# Fitting a nanobody to the helix and loop surface of a UPF0125 protein

A proline sits in a loop of the target, its ring offering a nonpolar surface beside a helix that carries both greasy and charged side chains. The target is UPF0125 protein ACG97_02775 from Pseudomonadota, and the binder is a 112-residue nanobody. Every structure and every verdict on binding here comes from prediction, not measurement.

Target sequence: MTDRLQLEVAYARPERQLIVKLSLPAGTTAREAVLQSGIASEFADIDPAQLKLGIFGKAVPAEHVLRDRDRVEIYRPLQADPKEVRRRRAEAGKAE

Starting nanobody: EVQLVESGGGLVQAGGSLRLSCVASGINFSMAYLAWYRQPPGNERDWVATISDRGTNYADSVKGRFTVSRDNAKNTLYLQMNSLEPEDTATYYCWDFLYDIWGQGTLVTVSS

The predicted pose of the binder on its target:
């Protein structure tokens, strides 16, 4: 028996899609797979601390331990709506 | 154990230059995905620049003025800051993607 996982890391934009296939040890996390793929560096202008990860359309924490044949999907963060940010701050002030 | 330590902050005149360092331990530095962030006084932490084995990326506000680089032999990340402006005043942090860990920060003050 092998202790290696056969994995994919994917990032897609309307104009470009990239999928990297990896063979990594059992116990590999989603964050480790993204790092090893090098795929996050291909898409400039993104705040890397704000990236979201998922597996087959379901959000996962970055420390999620992967299973064989998982595909880690990298999602772009939602941009904060200025009107919504102001509304949230006004509501927080009421809690005082 | 994973640790990031920034240094090189200080007081500098507008138009001046400063180089920040971040020494890393406990990581595979040559393969790391590292970033600089900054937090102006009383404001949110903002992304500045990213470096990996695949290249570099910069926030629009610093393009052409700041250069991120690294020395793999010394496990040290650098931020060269040129043409500094008072708006660059902030505490600067380095960050590692894999471990989601921050350094303690180093304060840069740019006076007019």
């Amino acid at each position: 028996m092998t202790d290696r996982l056969q994995l994919e890391v994917a990032y897609a934009r309307p104009e470009r899609q990239l999928i990297v296939k990896l063979s990594l040890p059992a116990g590999t996390t989603a964050r480790e797979a993204v790092l090893q793929s090098g795929i996050a560096s291909e898409f400039a202008d993104i705040d890397p601390a704000q990236l979201k990860l998922g597996i087959f359309g379901k959000a996962v924490p970055a420390e999620h331990v992967l299973r064989d044949r998982d595909r880690v999907e990298i999602y772009r963060p939602l941009q904060a709506d200025p009107k919504e940010v102001r509304r949230r701050r006004a509501e927080a002030g009421k809690a005082e | 154990e994973v640790q990031l330590v920034e240094s090189g902050g200080g007081l500098v005149q507008a138009g001046g230059s400063l180089r920040l360092s971040c020494v890393a331990s406990g990581i595979n530095f040559s393969m790391a995905y590292l970033a600089w962030y900054r937090q102006p006084p009383g404001n949110e932490r903002d992304w500045v620049a990213t470096i990996s084995d695949r290249g570099t990326n910069y926030a629009d506000s610093v393009k052409g003025r700041f250069t991120v680089s690294r020395d793999n032999a010394k496990n040290t990340l650098y931020l060269q800051m040129n043409s500094l402006e008072p708006e660059d005043t902030a505490t600067y942090y380095c960050w590692d993607f894999l471990y989601d860990i921050w350094g303690q920060g180093t304060l840069v003050t740019v006076s007019s």

Residues are numbered sequentially along each chain, not by an antibody scheme. Each candidate makes substitutions in the current lead, the best nanobody so far.

## CDR3 between the helix and the loop

In the starting model, binder Y33, W47 and W95 surround that proline, target P48, while the third binding loop, CDR3, lies along the helix bearing target R31, E32, V34 and L35.

The first candidate makes Y99->F in CDR3, removing the hydroxyl from a tyrosine with no steady target contact. Predicted binding after this substitution is, tentatively, reduced. The candidate has no reliable bound pose, and the contacts do not explain why. The starting design remains the lead.

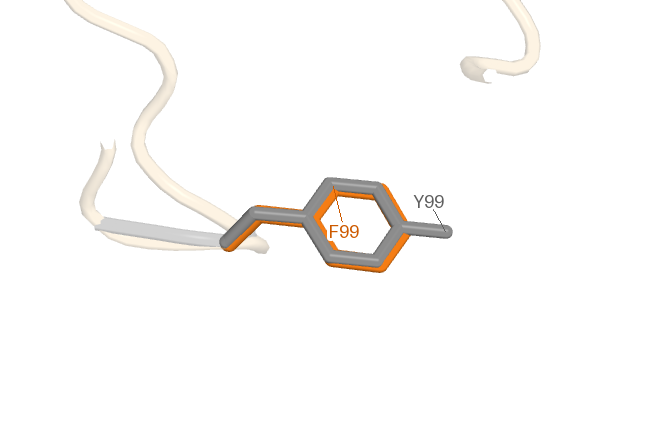
Y99->F is laid onto the earlier pose, with the old side chain gray and the new one orange; target residues, blue in close-ups, are too distant to appear here. Each close-up shows one of several predicted models, with close polar atoms joined by dashes; some don't hold up in repeat predictions, and the text doesn't count them.

W95->L shrinks a CDR3 tryptophan that rests against target P48 and A49. From what the model says, this likely diminishes binding. The new contacts are uncertain, but aromatic faces pair well with proline rings, and leucine probably covers less of this loop.

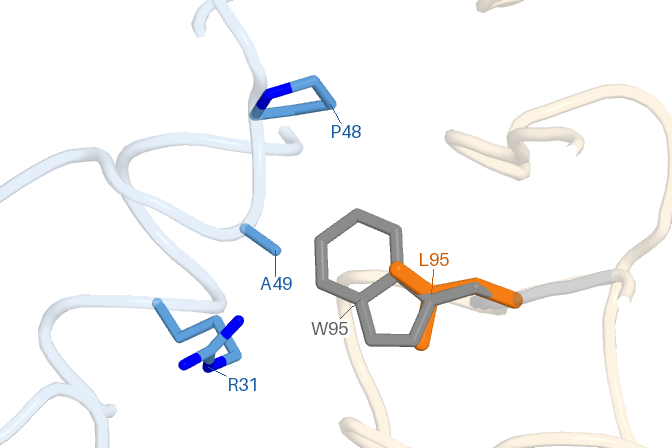
W95->L is overlaid on the earlier pose beside target R31, P48 and A49.

The next candidate combines W95->Y with L98->N. The tryptophan touches target P48 and A49, and the CDR3 leucine lies against target R31, E32 and L35. Were the binder to take on both, the predicted result would be a loss of binding. No dependable pose emerges. Both substitutions reduce nonpolar surface, and either could be responsible.

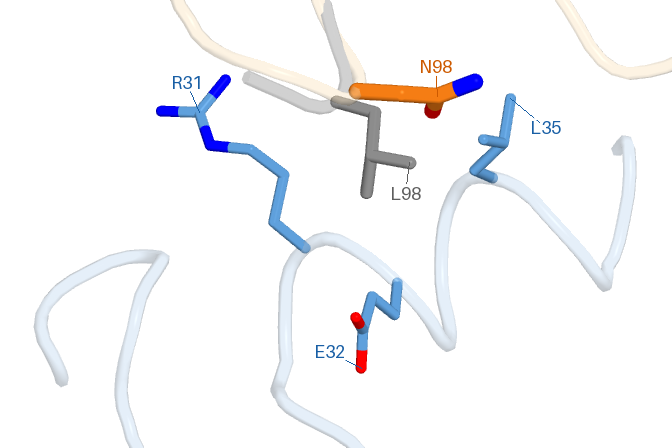
L98->N is overlaid on the earlier pose near target R31, E32 and L35.

F97->W enlarges a CDR3 ring that nestles against target R31, V34 and L35, at a position whose backbone also hydrogen-bonds to R31. With this substitution, the binder's modelled hold loosens. The tryptophan cannot be placed with confidence; its double ring may be too bulky for the space beside the helix.

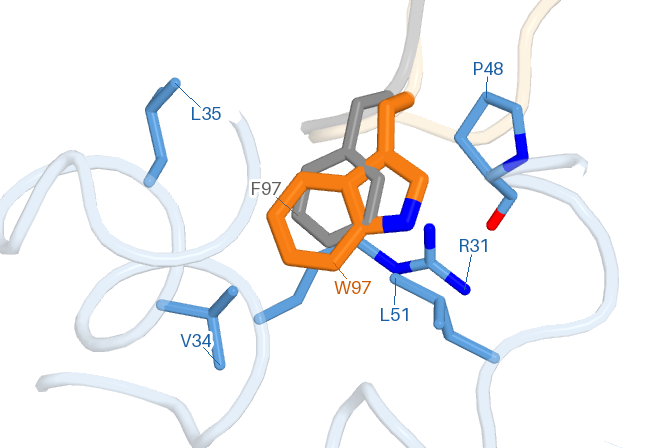
F97->W is set on the earlier pose among target R31, V34, L35, P48 and L51.

## The target's helical face, from E32 to S41

T50->N in CDR2 comes together with L98->R in CDR3. The threonine only grazes target P48, while the leucine touches target R31, E32 and L35. Relative to the current lead, this candidate is predicted to bind far better, and both substitutions are carried forward.

Binder R98 forms a salt bridge with target E32 and still leans on target L35, whereas binder N50 makes no lasting contact. Arginine suits such a mixed surface, since its hydrocarbon stem can cover a leucine while its positive tip meets a carboxylate. That is a plausible source of the gain, although neither substitution is tested alone.

The rest of the interface shifts too. Binder F97 now also reaches target P48 and L51, and binder D100 comes near the like-charged target E63. Binder Y37 loses its hydrogen bond to the backbone of target A49, and binder W47 parts from target D47 and P48. A candidate can thus improve overall while giving up some contacts.

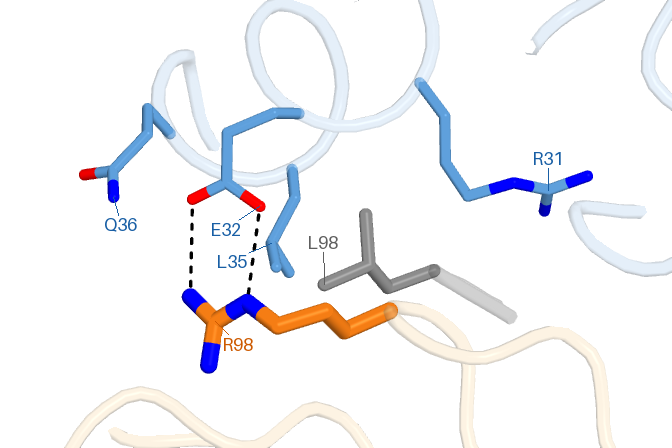
L98->R is shown with target R31, E32, L35 and Q36.

Y33->H changes a CDR1 tyrosine that, in the new lead, touches target A40, S41 and P48. Once it is made, the binder is expected to grip far more loosely than the current lead does. No trustworthy pose results. Histidine is smaller and more polar, and probably makes a poorer cover for the alanine and proline.

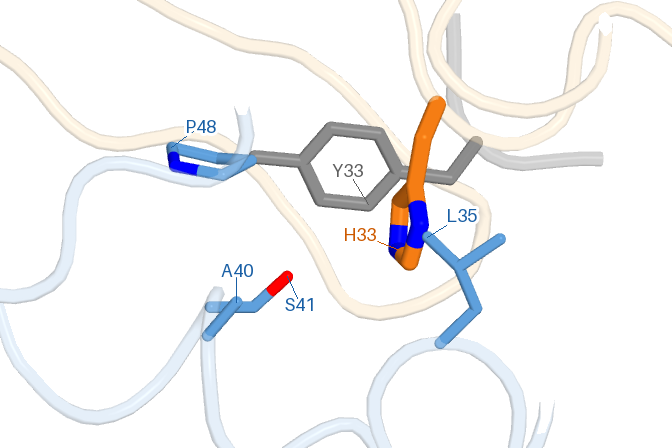
Y33->H is shown with target L35, A40, S41 and P48.

R54->K and R98->D replace two arginines: one in CDR2 that rests on target S41, and one in CDR3 that pairs with target E32 and touches L35. Computed binding after these substitutions appears greatly reduced. The bound geometry is unresolved, but aspartate would bring a negative charge toward target E32. Lysine keeps the charge at binder position 54, though this pair cannot show whether it is tolerated.

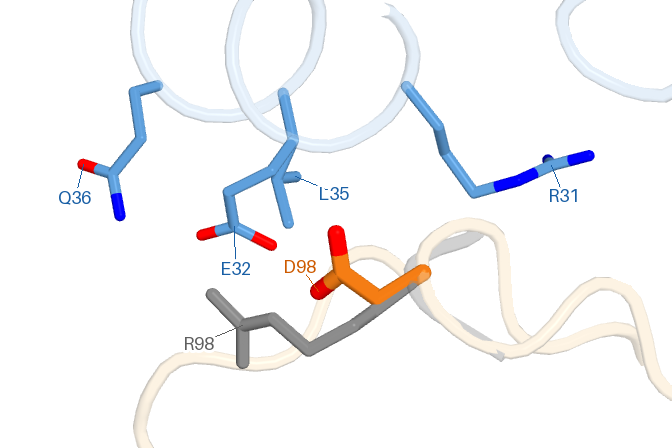
R98->D is overlaid on the earlier pose near target R31, E32, L35 and Q36.

F97->N puts a small amide in place of the ring that now contacts target R31, V34, L35, P48 and L51. According to the model, it likely diminishes binding severely. There is no convincing pose to inspect. Phenylalanine spans a largely nonpolar patch between helix and loop, which asparagine is presumably too short and polar to fill.

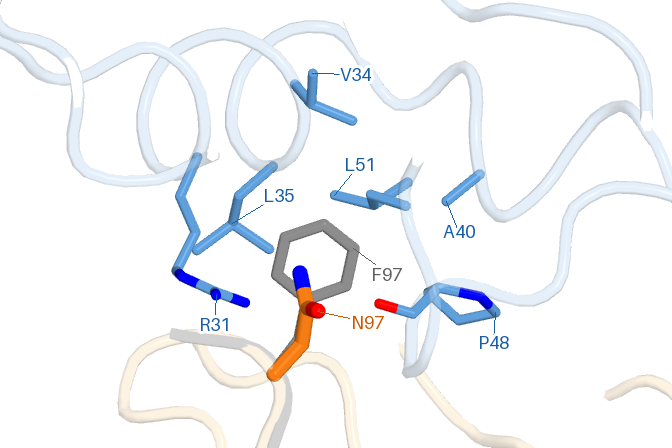
F97->N is set on the earlier pose among target R31, V34, L35, A40, P48 and L51.

## CDR2 beside target S41

R54->P exchanges the arginine lying against target S41 for a proline. Were the binder to adopt it, the expected result would be a large loss of binding. The model finds no secure placement. Proline removes the long charged side chain and also restricts the backbone, and either effect could matter.

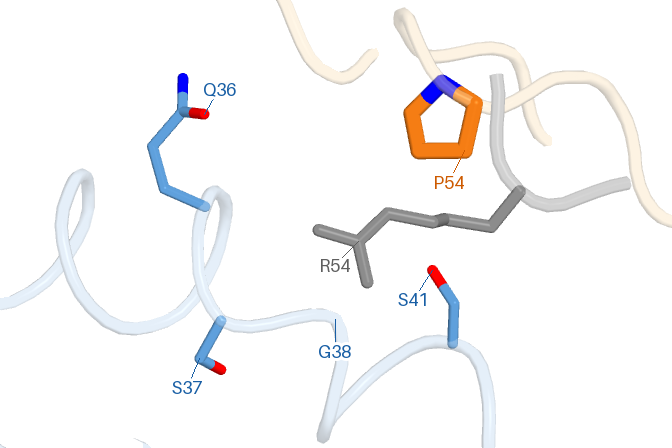
R54->P is shown with target Q36, S37, G38 and S41.

R54->Y is paired with R98->S, altering both the contact with target S41 and the residue that engages target E32 and L35. With these substitutions, the predicted hold loosens sharply, and the pose is uncertain. Serine cannot form the salt bridge and tyrosine lacks arginine's charge and flexibility, but their shares of the loss cannot be separated.

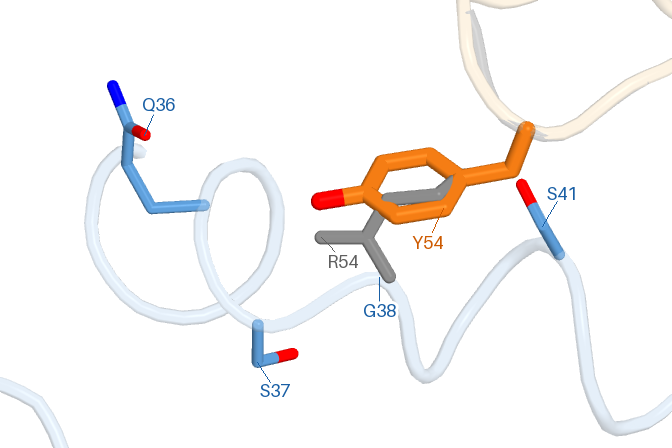
R54->Y is overlaid on the earlier pose beside target Q36, S37, G38 and S41.

R54->T offers a short, branched, hydroxyl-bearing side chain where arginine meets target S41. Relative to the current lead, it probably binds far worse in the model, which yields no reliable contacts. Since threonine fares badly as well, proline's rigid backbone is unlikely to be the whole explanation at this position; reach or charge may count.

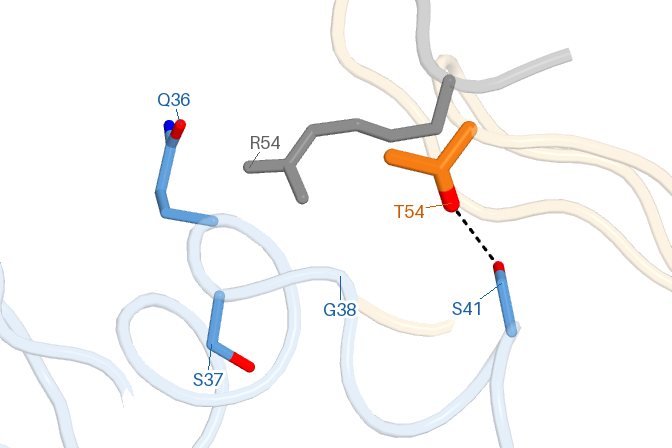
R54->T is shown with target Q36, S37, G38 and S41.

## The three binding loops around target L35 and S41

Y33->S keeps a hydroxyl in CDR1 but removes the ring that touches target A40, S41 and P48. Once this is done, the binder is predicted to grip much more loosely than the current lead. No clear pose is found. A hydroxyl on so short a side chain seems unable to stand in for the ring's broad surface.

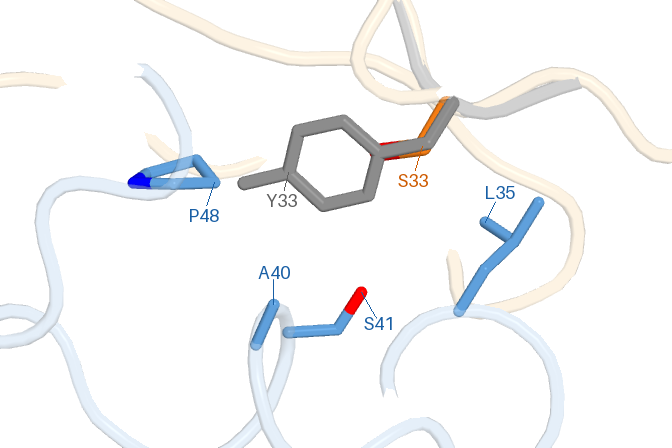
Y33->S is set on the earlier pose near target L35, A40, S41 and P48.

R98->E reverses the charge of the CDR3 residue that bridges to target E32 and leans on L35. Modelled binding after this substitution is, provisionally, much reduced. The complex is poorly defined, but the likely cause is repulsion between two glutamates where there was a salt bridge. As a single substitution, it shows that binder position 98 matters by itself in this lead.

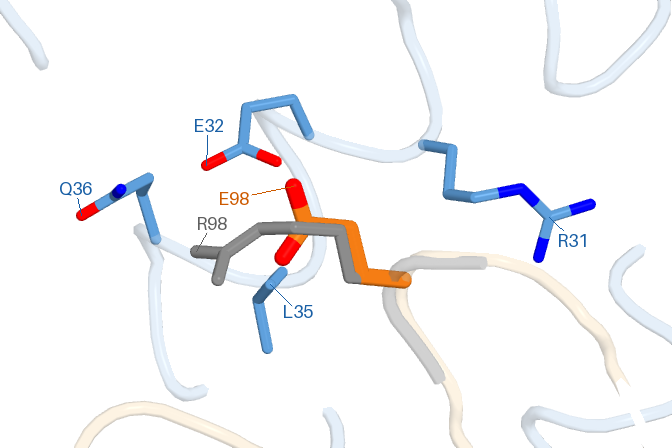
R98->E is overlaid on the earlier pose near target R31, E32, L35 and Q36.

R54->Q puts a fairly long, polar, neutral side chain in place of the CDR2 arginine on target S41. From what the model says, this likely weakens binding a great deal, and no firm pose emerges. Arginine's charged tip or extra length may be needed, although its modest contact in the current lead does not explain so large a loss.

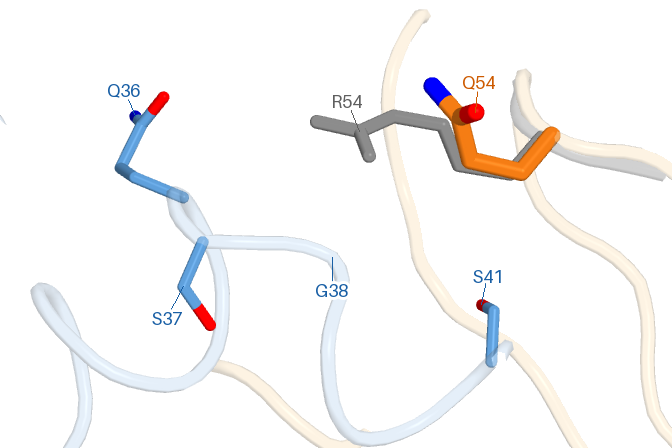
R54->Q is set on the earlier pose beside target Q36, S37, G38 and S41.

Y33->D introduces a short acid where the tyrosine covers target A40, S41 and P48. Were the binder to take it on, the computed result would be a steep loss of binding. Its contacts cannot be assigned with confidence. Aspartate probably sacrifices the packing, and its charge would be costly to bury against alanine and proline.

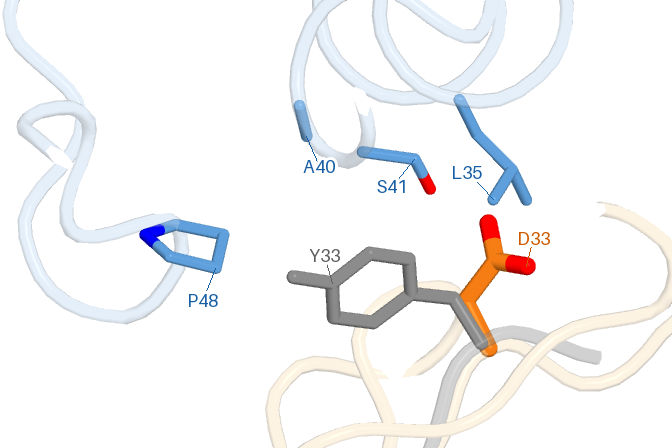
Y33->D is overlaid on the earlier pose near target L35, A40, S41 and P48.

## The aromatic side chains of CDR3 and CDR1

W95->Y and F97->Y change two CDR3 rings, the first lying on target P48 and A49, the second on target R31, V34, L35, P48 and L51. With both tyrosines, the binder's predicted hold loosens greatly, and it has no well-defined pose. Aromatic character alone is apparently insufficient. The smaller ring at binder position 95, the added hydroxyl at 97, or both could be at fault.

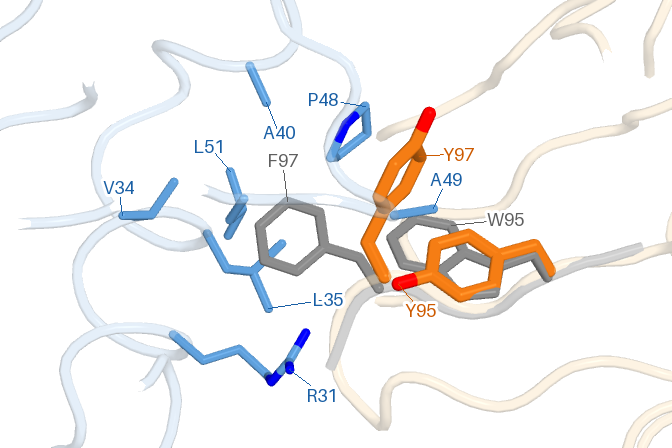
F97->Y and W95->Y are laid onto the earlier pose among target R31, V34, L35, A40, P48, A49 and L51.

Y99->H places a smaller polar ring at the CDR3 position where tyrosine has no consistent target contact. Relative to the current lead, the model says it probably binds better, and it becomes the new lead. Binder H99 makes no steady contact either, so the contacts do not explain the gain. An indirect effect on the shape of CDR3 is possible.

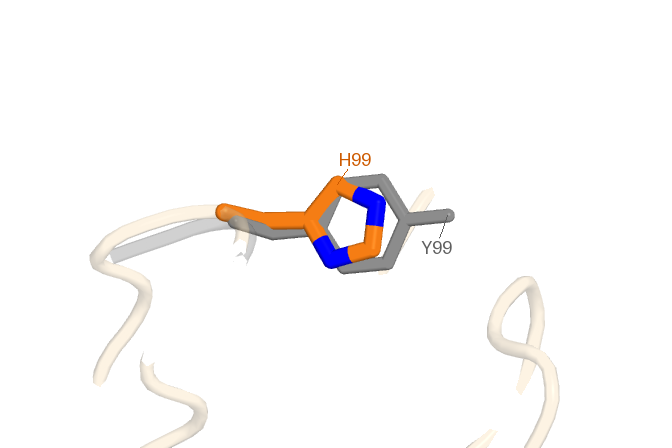
Y99->H is shown with no target residue near enough to draw.

F97->R brings a positive charge to where the ring meets target R31, V34, L35, P48 and L51. Once it is made, the binder is expected to grip far more loosely than the current lead. The pose is unresolved. Arginine would face mostly nonpolar neighbours and the like charge of target R31, probably a poor setting compared with the acidic partner available to binder R98.

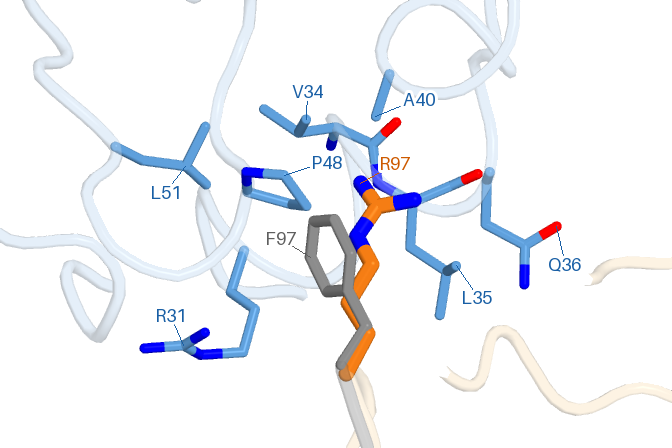
F97->R is set on the earlier pose among target R31, V34, L35, Q36, A40, P48 and L51.

Y33->F removes only the hydroxyl from the CDR1 tyrosine, which in this lead touches target L35, A40 and P48. Predicted binding after the substitution is, tentatively, improved, and it is kept. Binder F33 retains those contacts and also meets target S41. Taken with histidine, serine and aspartate, this suggests that the patch favors a nonpolar six-membered ring and has no need of the hydroxyl.

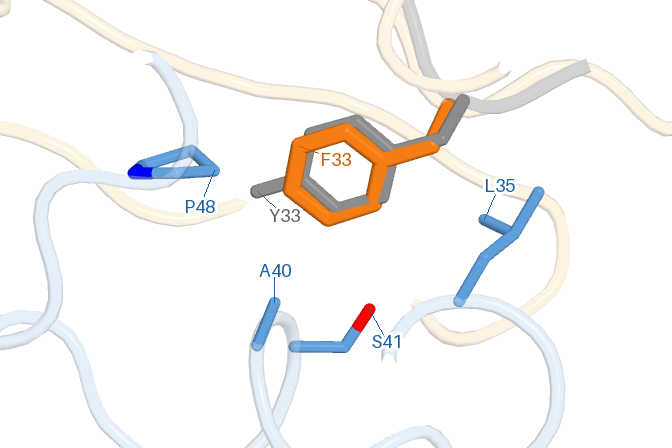
Y33->F is shown with target L35, A40, S41 and P48.

## The whole interface

The best design overall carries Y33->F, T50->N, L98->R and Y99->H. It is predicted to bind far better than the start, with moderate confidence in the modelled interface.

Final nanobody: EVQLVESGGGLVQAGGSLRLSCVASGINFSMAFLAWYRQPPGNERDWVANISDRGTNYADSVKGRFTVSRDNAKNTLYLQMNSLEPEDTATYYCWDFRHDIWGQGTLVTVSS

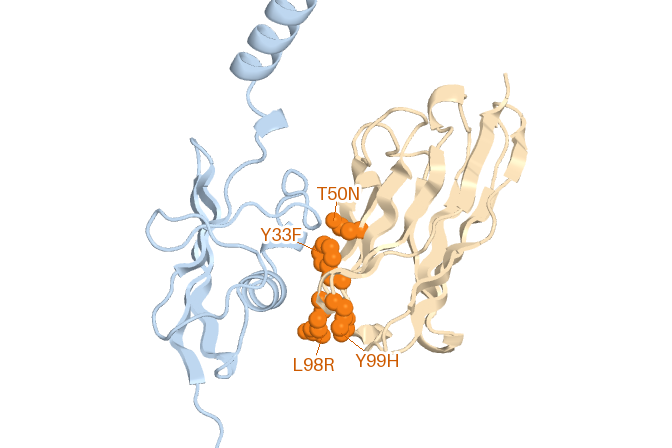
The final complex shows the target in pale blue and the binder in pale orange, with side chains that differ from the start as orange spheres.

The predictions favor a binder that surrounds target P48 with aromatic rings. Binder F33 also covers target L35, A40 and S41, binder W95 extends over target A49, and binder F97 fits against target R31, V34, L35 and L51.

Around these rings, the predictions favor arginine at binder position 98, opposite target E32, and at 54, where the final model shows hydrogen bonds to the backbone of target Q36 and S37. Histidine is preferred at binder position 99 for reasons the contacts leave open, and the separate value of binder N50 is unknown. Other modelled links are untested by substitution, including hydrogen bonds from binder Y37 to target D47 and A49, others from binder S52 and N57 to target S41, and a salt bridge from binder D100 to target R31.

On the binder, the predictions argue against small polar residues at 33, a smaller side chain at 95, a bulkier, polar or charged one at 97, an acid at 98, and giving up the arginine at 54.